Target, the KTSC domain-containing protein from an unclassified Pseudomonas: MQRYKNLSGESGVIAFEIREGAILIEFHDQSLYLYNTEKPGTAALAQLQKLANAGQGLNSYITRHIGKNYFDKIR
Starting binder, a nanobody: QVQLVETGGGLVQAGGSLRLSCAASGSTSSLNGAGWFRQAPGKEREFVATINKSGSYTYYADSVKGRFTISRDNGKNMVYLQMHSLKPEDTAIYYCAAQYVGIARSADDVPYWGQGTQVTVSS

A model of the two together, with the target as the first chain:
């Protein structure tokens, strides 16, 4: 897991891991979500990977545009 | 798709207590994060407290730590904020917040808000 830069200082996201065709995203409560090309789909996945690397806007994108459309809640 | 309604606001003297309640309705079974934010006149909406679905994680703004307690009852779709040792600077509109994934510490990350309940603390 790579540490999220958290440029705003206020994000609930703490870490992520980019995989081929997927991303894992971890929040401060230690919840862990898997996103892939099936859910939320290829275009949203690309945006998640872009924002994760950018370190800003990831949490708001998830909450406003992805919602509960994750592939799996790992923990 | 989620509606949030706050109750329990009012006028209280400094040093007093209040308990705020938030009733969630709609597509609530998948909600994870819930919390409270507040907005004083002329100020931006600020974080107060957050709790995850299981209740295993809570987090408080430094200004309220030790005085406020967030809790939830998932069976009733309720989130609570128990406030003790209230100060005039706690005067604000208090907003319930919720989200499906993770938790939020910033108003910009919250997709669902209640209409707010006024808390006024007199000296």
């Amino acid at each position: 897991m790579q540490r999220y830069k958290n440029l705003s200082g206020e994000s609930g996201v703490i870490a992520f891991e980019i995989r081929e065709g997927a991303i894992l995203i971890e929040f401060h409560d230690q919840s862990l979500y898997l996103y892939n090309t099936e859910k939320p789909g290829t275009a949203a996945l690309a945006q998640l990977q872009k924002l994760a690397n950018a370190g800003q806007g990831l949490n708001s994108y998830i909450t406003r545009h992805i919602g509960k459309n994750y592939f799996d809640k790992i923990r | 798709q989620v509606q949030l309604v706050e109750t329990g606001g009012g006028l209280v003297q400094a040093g007093g207590s209040l308990r705020l309640s938030c009733a969630a309705s709609g597509s609530t079974s998948s909600l994870n994060g819930a919390g409270w934010f507040r907005q004083a006149p002329g100020k931006e909406r600020e974080f107060v407290a957050t709790i995850n679905k299981s209740g295993s994680y809570t987090y408080y703004a430094d200004s309220v730590k030790g005085r406020f307690t967030i809790s939830r009852d998932n069976g009733k779709n309720m989130v609570y904020l128990q406030m003790h040792s209230l100060k005039p600077e706690d005067t604000a509109i208090y907003y319930c917040a919720a989200q499906y994934v993770g938790i939020a510490r910033s108003a910009d990350d919250v997709p669902y808000w209640g209409q707010g309940t006024q808390v006024t603390v007199s000296s």

Residues were numbered sequentially along each chain as shown, not by an antibody scheme. Everything that follows was computed: a model predicted each complex, and its score for the interface, not a laboratory assay, decided whether a variant was called better or worse.

The site on the target was mixed in character. Phe27, Tyr33, Ile62 and Tyr70 offered greasy and aromatic surface. Around them lay charged and polar groups: Glu10, His28 and Asp29 on one side, Asn59, Ser60, Thr63 and Arg64 along a helix, and Lys68 in a loop. The nanobody met this surface mostly with its third loop, CDR3, where Val101 sat among the greasy residues and Asp109 hydrogen-bonded near the helix. CDR1 and CDR2 added contacts around Asp29, His28 and Lys68. Each variant was built on the best design so far, and its substitutions were kept only if it was predicted to bind better.

The first variant carried p.Tyr100Glu, in CDR3, and it was predicted to impair binding. Tyr100 had lain against target Gly67 and Lys68. Glu100 kept the contact with Gly67 but lost the one with Lys68, despite its opposite charge. The likely reason is that a smaller, non-aromatic side chain covered less of this surface. The starting design stayed in place.

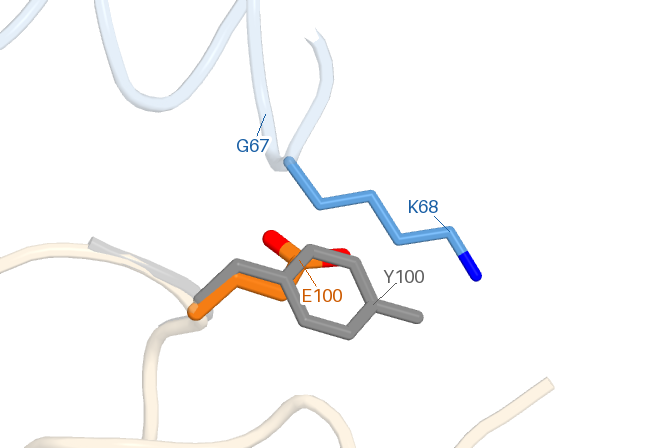
Close-up of p.Tyr100Glu near target Gly67 and Lys68, with the old side chain in gray, the new one in orange and the target's residues in blue. Dashes in these pictures mark polar contacts in a single prediction; a bond that most other predictions lack is treated as absent in the text.

Next came p.Ala104Gly, also in CDR3, and its predicted effect was strongly negative. Ala104 had made no steady contact with the target, and Gly104 only grazed Glu10, Ser11 and Gly12. Elsewhere, the binder's Asn52 lost its hydrogen bond to Asp29, Gln99 its contact with Thr63, and Val101 its contact with Tyr70. Three new hydrogen bonds appeared as well, so the contact changes alone do not account for so large a drop.

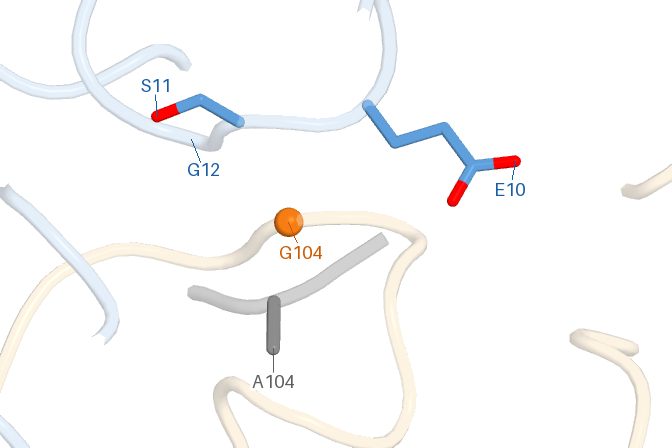
Close-up of p.Ala104Gly near target Glu10, Ser11 and Gly12.

A variant with four substitutions followed: p.Ser30Tyr, p.Tyr57Val, p.Val101Ile and p.Asp108Ser. Together they were predicted to be badly damaging. In the best design so far, Ser30 touched Lys68, Tyr57 lay against His28 and Asp29, Val101 filled the patch formed by Phe27, Tyr33, Ile62 and Tyr70, and the backbone of Asp108 hydrogen-bonded to Arg64. The model could not place the variant reliably, so there were no new contacts to compare. Losing the aromatic ring at 57 may have hurt, but the four effects cannot be separated.

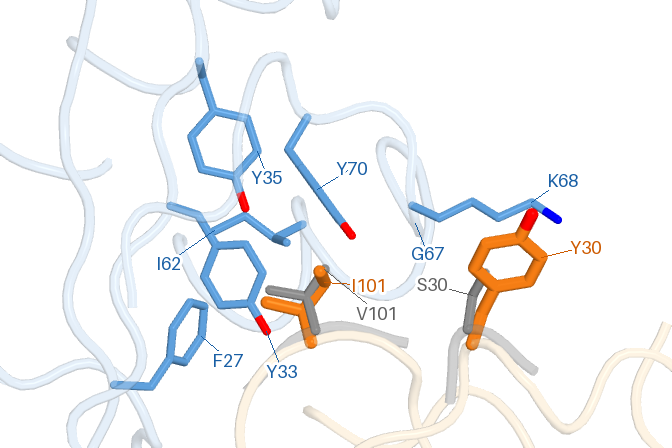
Close-up of p.Val101Ile and p.Ser30Tyr near target Phe27, Tyr33, Tyr35, Ile62, Gly67, Lys68 and Tyr70.

With p.Ser106Thr, in CDR3, predicted binding was essentially unchanged. Ser106 had hydrogen-bonded to target Glu10 and rested against it, and Thr106 did both as well. The two side chains share a hydroxyl group and differ by one methyl, which probably explains the neutral result. The substitution was not kept.

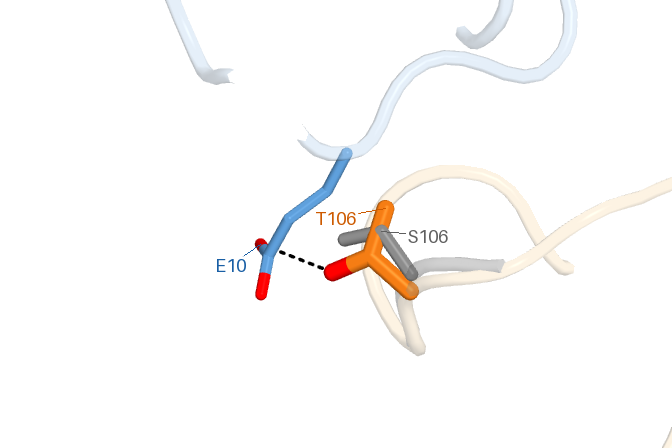
Close-up of p.Ser106Thr near target Glu10.

The variant p.Asp108Tyr was predicted to be tolerated, with no real gain or loss. The backbone of residue 108 kept its hydrogen bond to Arg64, and the new tyrosine side chain added contact with Ser60. Meanwhile, neighboring Ser106 lost some of its contact with Glu10. The unchanged backbone bond may be why such a large change in side chain mattered so little. Asp108 remained.

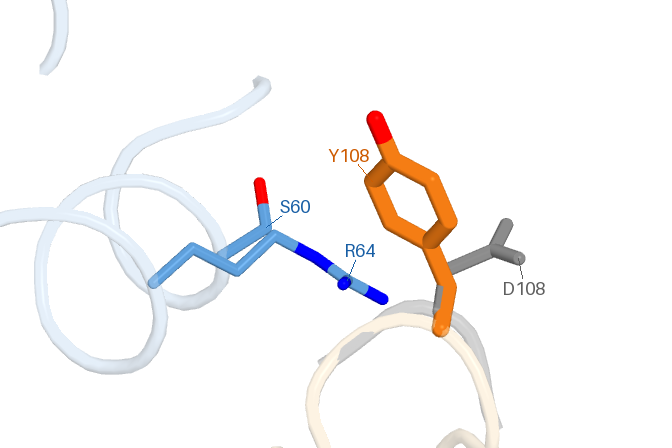
Close-up of p.Asp108Tyr near target Ser60 and Arg64.

In CDR1, p.Ser27Ala was also predicted to be neutral. Ser27 had brushed lightly against target Lys68, and Ala27 did the same. The hydroxyl group that was removed had made no hydrogen bond to the target, so there was probably little to lose. Ser27 stayed.

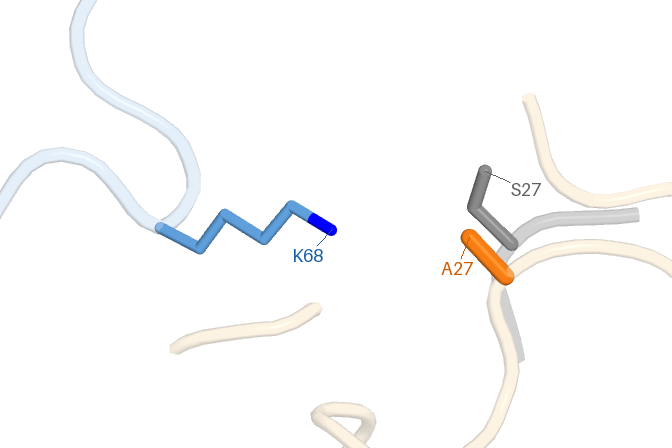
Close-up of p.Ser27Ala near target Lys68.

Nearby, p.Ser30Arg left predicted binding about where it was. Ser30 had simply touched Lys68. Arg30 kept that contact and added side-chain hydrogen bonds to the backbone of Lys68 and to Tyr70, while the backbone of the binder's Val110 lost its bond to Arg64. One plausible reason for the lack of benefit is that arginine placed a positive charge beside the positively charged Lys68. Ser30 was retained.

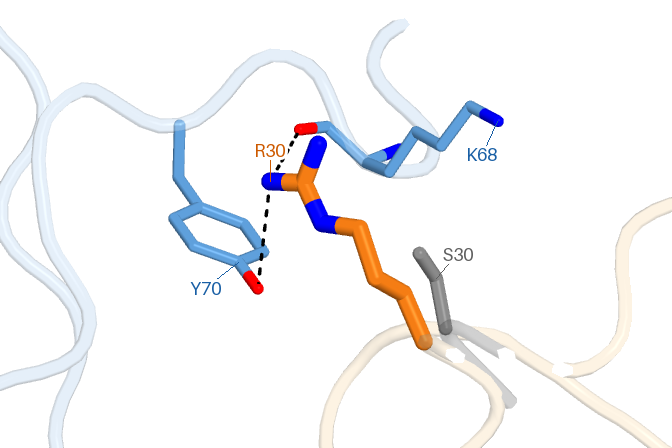
Close-up of p.Ser30Arg near target Lys68 and Tyr70.

Then p.Asp109His, in CDR3, was predicted to impair binding severely. The side chain of Asp109 had hydrogen-bonded to Asn59 and to the backbone of Ser60, while its own backbone bonded to Thr63. His109 kept the backbone bond and still touched Asn59 and Ser60, with Ser11 added, but both side-chain hydrogen bonds were gone. Replacing a compact acid with a bulkier ring probably cost the design that polar anchor. Asp109 stayed.

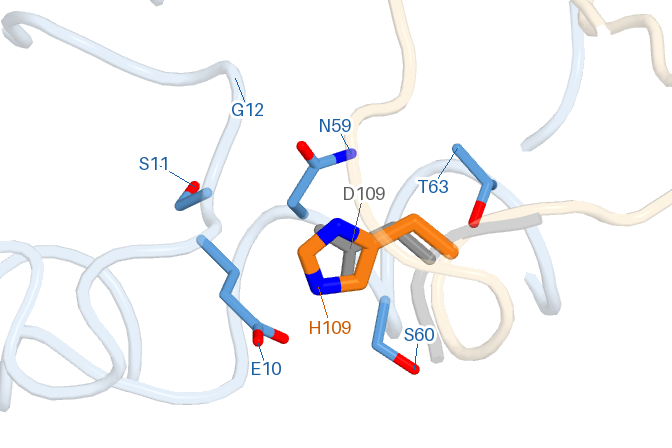
Close-up of p.Asp109His near target Glu10, Ser11, Gly12, Asn59, Ser60 and Thr63.

Position 106 came up again with p.Ser106Arg, and again the predicted change was negligible. Arg106 lost the hydrogen bond that Ser106 had made to Glu10, but it stayed against Glu10 and also reached Ser8. The attraction between opposite charges may have made up for the lost bond. The best design so far still carried Ser106.

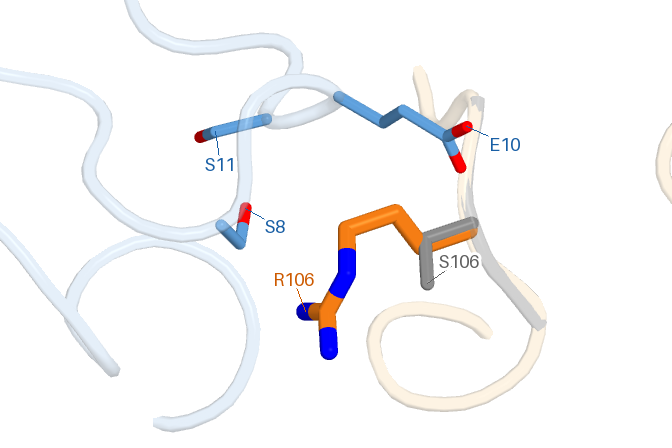
Close-up of p.Ser106Arg near target Ser8, Glu10 and Ser11.

Another set of four combined p.Asn32Phe, p.Ile103Ser, p.Ser106Lys and p.Asp109Ser, and it was predicted to bind far worse. Before the change, Asn32 hydrogen-bonded to Asp29, Ile103 lay against Asp29, Ser106 bonded to Glu10, and Asp109 held Asn59 and Ser60. No dependable placement emerged for the variant, so its contacts could not be read. The loss of the acid at 109 is a reasonable suspect, given the histidine result, but the other three changes may have contributed.

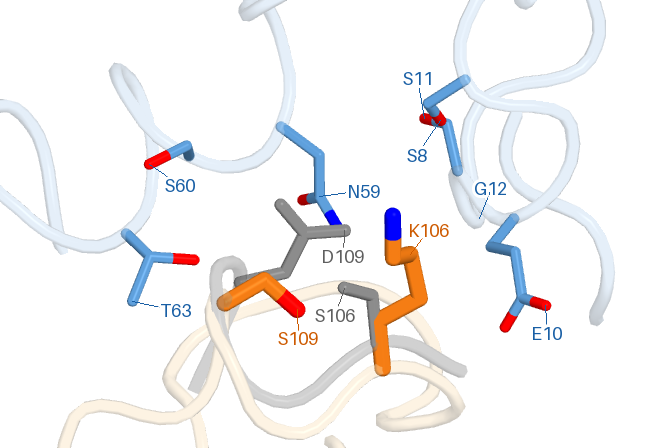
Close-up of p.Asp109Ser and p.Ser106Lys near target Ser8, Glu10, Ser11, Gly12, Asn59, Ser60 and Thr63.

The next variant joined p.Asn52Asp, p.Tyr57Val, p.Arg105Leu and p.Asp108Asn, and it was predicted to bind worse. Asn52 had hydrogen-bonded to Asp29; Asp52 instead set one negative charge close to another. Val57 kept its contact with Asp29 but lost His28. Leu105 still touched His28, as Arg105 had, and the backbone bond from 108 to Arg64 survived. The repulsion at 52 and the smaller side chain at 57 are the likeliest causes, though neither was isolated here.

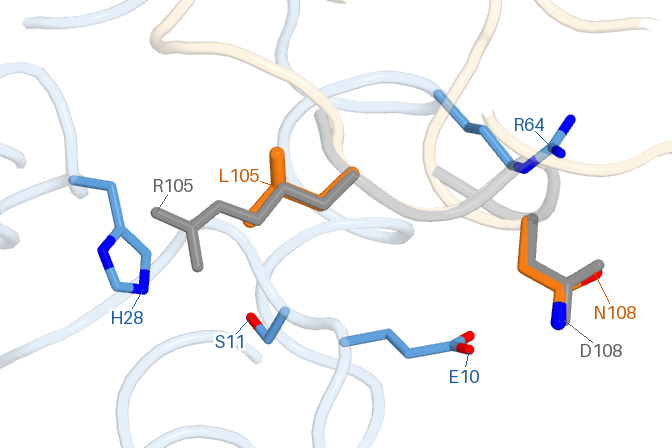
Close-up of p.Arg105Leu and p.Asp108Asn near target Glu10, Ser11, His28 and Arg64.

For p.Gln99Lys, at the start of CDR3, the predicted effect was heavily negative. Gln99 had rested against Thr63, whereas Lys99 hydrogen-bonded to both Asn59 and Thr63. Those gains came with losses elsewhere: the backbone of Gly102 no longer bonded to Tyr33, Arg105 left His28, and Ser106 lost its bond to Glu10. The longer, charged side chain may have disturbed the rest of the loop. Gln99 was kept.

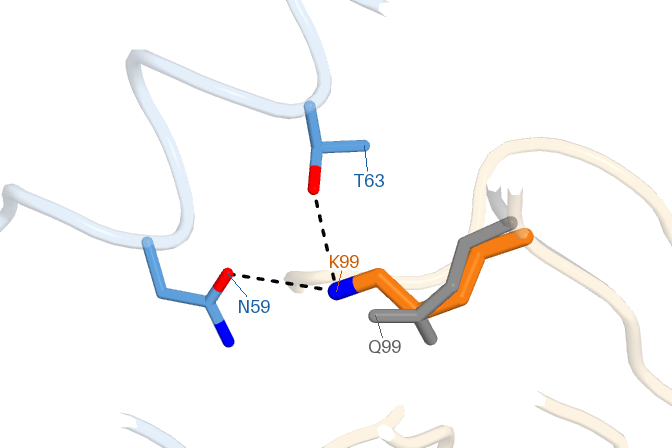
Close-up of p.Gln99Lys near target Asn59 and Thr63.

Four CDR3 substitutions then arrived together: p.Gly102Leu, p.Ile103Thr, p.Arg105Tyr and p.Asp109His. The variant was predicted to be severely damaging. The originals had supplied a backbone bond to Tyr33, contacts with Asp29 and His28, and the hydrogen bonds of Asp109. The model gave no trustworthy position for the altered loop. Since p.Asp109His had been strongly damaging by itself, it may account for much of the result; the other three cannot be judged from this variant.

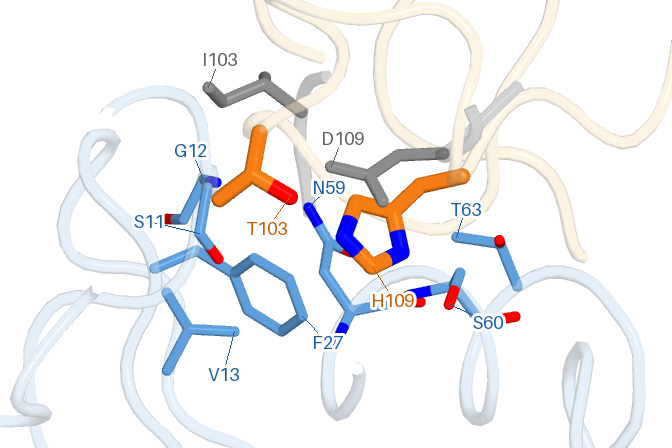
Close-up of p.Asp109His and p.Ile103Thr, with the variant laid onto the earlier design's pose, near target Ser11, Gly12, Val13, Phe27, Asn59, Ser60 and Thr63.

A further CDR3 variant held p.Val101Thr, p.Gly102Val, p.Ala107Gly and p.Asp109Gly, and predicted binding fell sharply. Val101 had occupied the greasy patch, Gly102 had bonded to Tyr33 through its backbone, Ala107 had only skimmed Arg64, and Asp109 had held the helix. Once more, the variant's position was too uncertain to interpret. A more polar residue at 101 and no side chain at 109 both plausibly hurt, but their shares are unknown.

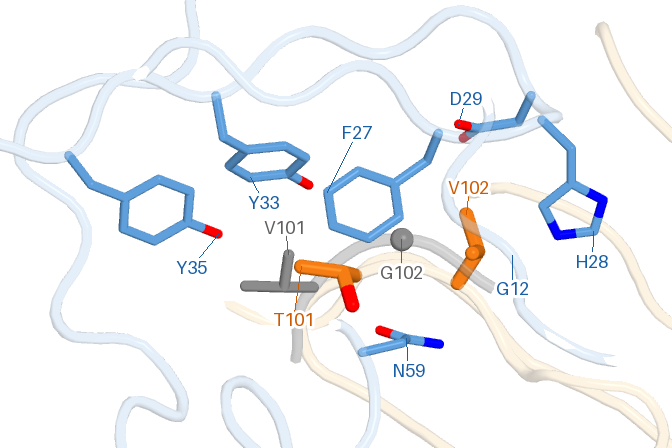
Close-up of p.Val101Thr and p.Gly102Val near target Gly12, Phe27, His28, Asp29, Tyr33, Tyr35 and Asn59.

At the end of CDR3, p.Pro111Ala was predicted to improve binding, and it was carried forward. Pro111 had lain against Thr63, which the smaller Ala111 only just reached. Gln99 also lost its contact with Thr63, and Ser106 lost its hydrogen bond and most of its contact with Glu10. In return, Asp108 formed a salt bridge with Arg64. That pairing of opposite charges may have helped, but with so many contacts lost the explanation is incomplete.

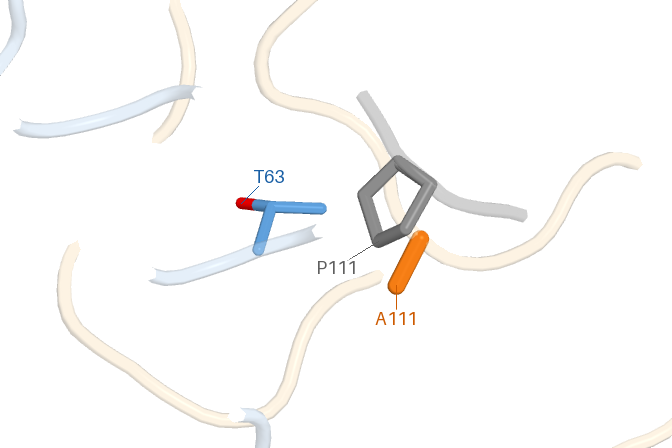
Close-up of p.Pro111Ala near target Thr63.

On that new background, p.Ile103Val, p.Arg105Leu, p.Ser106Gly and p.Asp109Glu were introduced together. The predicted effect was positive, and all four were carried forward. Val103 touched His28 as well as Asp29, and Leu105 reached Ser11 and Gly12 in addition to His28. Gly106 formed a backbone-to-backbone hydrogen bond with Glu10. Glu109 kept the bond to Asn59, exchanged the one to the backbone of Ser60 for one to the backbone of Gly12, and added Ser11. Asn32 and Asn52 lost their bonds to Asp29. The longer acid at 109 plausibly helped by reaching more partners, but the gain belongs to the set.

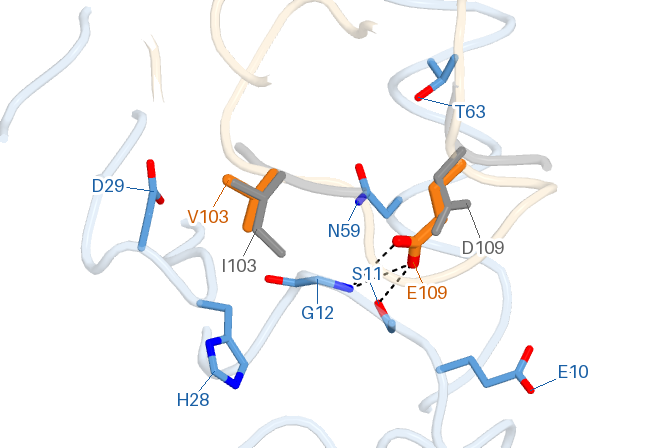
Close-up of p.Asp109Glu and p.Ile103Val near target Glu10, Ser11, Gly12, His28, Asp29, Asn59 and Thr63.

In CDR2, p.Tyr57Leu was predicted to bind worse than the best design so far. Tyr57 had hydrogen-bonded to His28 and lain against both His28 and Asp29. Leu57 kept Asp29 and picked up Gln30, but lost His28 altogether. Leucine has neither a hydroxyl group nor an aromatic ring, which probably explains the loss. Tyr57 stayed.

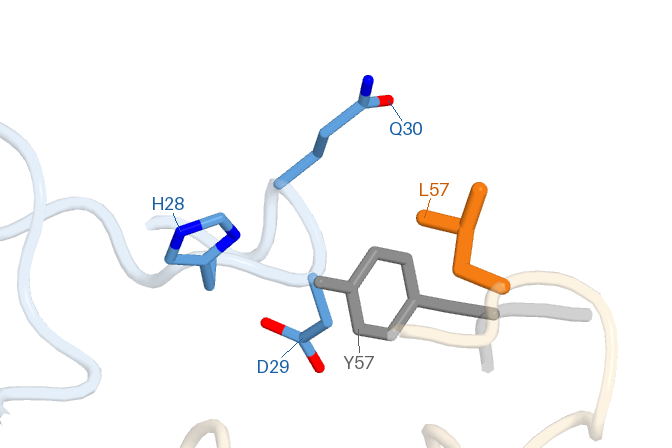
Close-up of p.Tyr57Leu near target His28, Asp29 and Gln30.

In CDR1, p.Asn32Tyr was predicted to be advantageous, and it was carried forward. Asn32 had by then made only slight contact with Asp29, Tyr33 and Lys73. Tyr32 hydrogen-bonded to Asp29 and lay against Lys73. A larger aromatic side chain that still had a hydroxyl group probably suited this polar edge better.

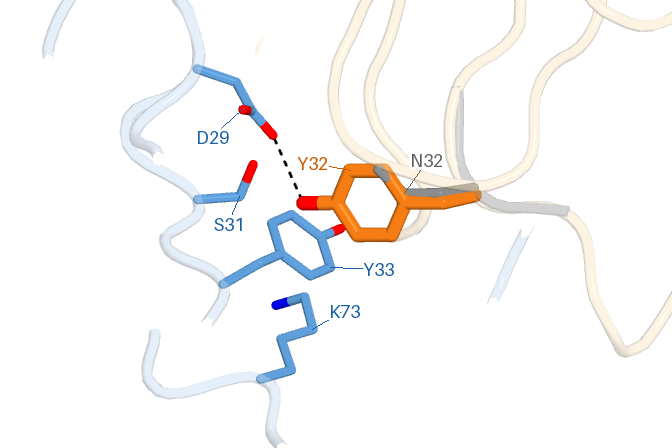
Close-up of p.Asn32Tyr near target Asp29, Ser31, Tyr33 and Lys73.

That variant was the best design overall. It carried p.Asn32Tyr, p.Ile103Val, p.Arg105Leu, p.Ser106Gly, p.Asp109Glu and p.Pro111Ala, and it was predicted to bind far better than the starting nanobody.

Final binder: QVQLVETGGGLVQAGGSLRLSCAASGSTSSLYGAGWFRQAPGKEREFVATINKSGSYTYYADSVKGRFTISRDNGKNMVYLQMHSLKPEDTAIYYCAAQYVGVALGADEVAYWGQGTQVTVSS

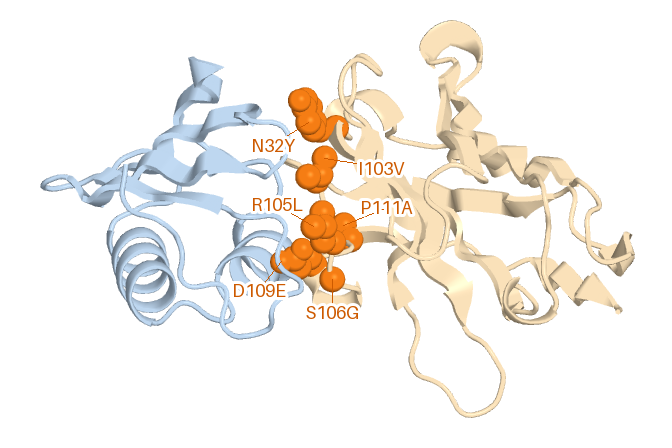
The whole final complex, with the target in pale blue, the binder in pale orange and the side chains that differ from the start shown as orange spheres.

What, then, did the predictions favor against this target? The clearest demand was at position 109, where an acid able to hydrogen-bond around Asn59 was favored. Histidine alone was strongly damaging, and serine and glycine appeared only in failing sets. Glutamate appeared in a successful set, so its advantage over aspartate is likely but not isolated.

Tyrosine was favored at three outer positions: at 100 against Gly67 and Lys68, at 57 against His28 and Asp29, and at 32 beside Asp29 and Lys73. Glutamate at 100 and leucine at 57 were each predicted to be worse. At 52, a negative charge facing Asp29 looked unwise, though it was tested only in company.

In the middle of CDR3, Val101 filled the greasy patch and Gly102 bonded to Tyr33 through its backbone. Every variant that changed either one did badly, but always with other substitutions present, so keeping both is a cautious choice. Valine at 103 and leucine at 105 belonged to a successful set, although leucine at 105 had also appeared in a losing one. Gln99 and Ala104 were best left alone, since lysine and glycine there were strongly damaging. Alanine was favored over proline at 111, for reasons only partly understood.

Other positions were more forgiving. Position 106 accepted threonine or arginine without real change, and glycine within a successful set. Single substitutions at 27, 30 and 108 were also tolerated. On these predictions, a binder for this site should hold its acid at 109 and its outer tyrosines, protect the middle of CDR3, and explore the forgiving positions first.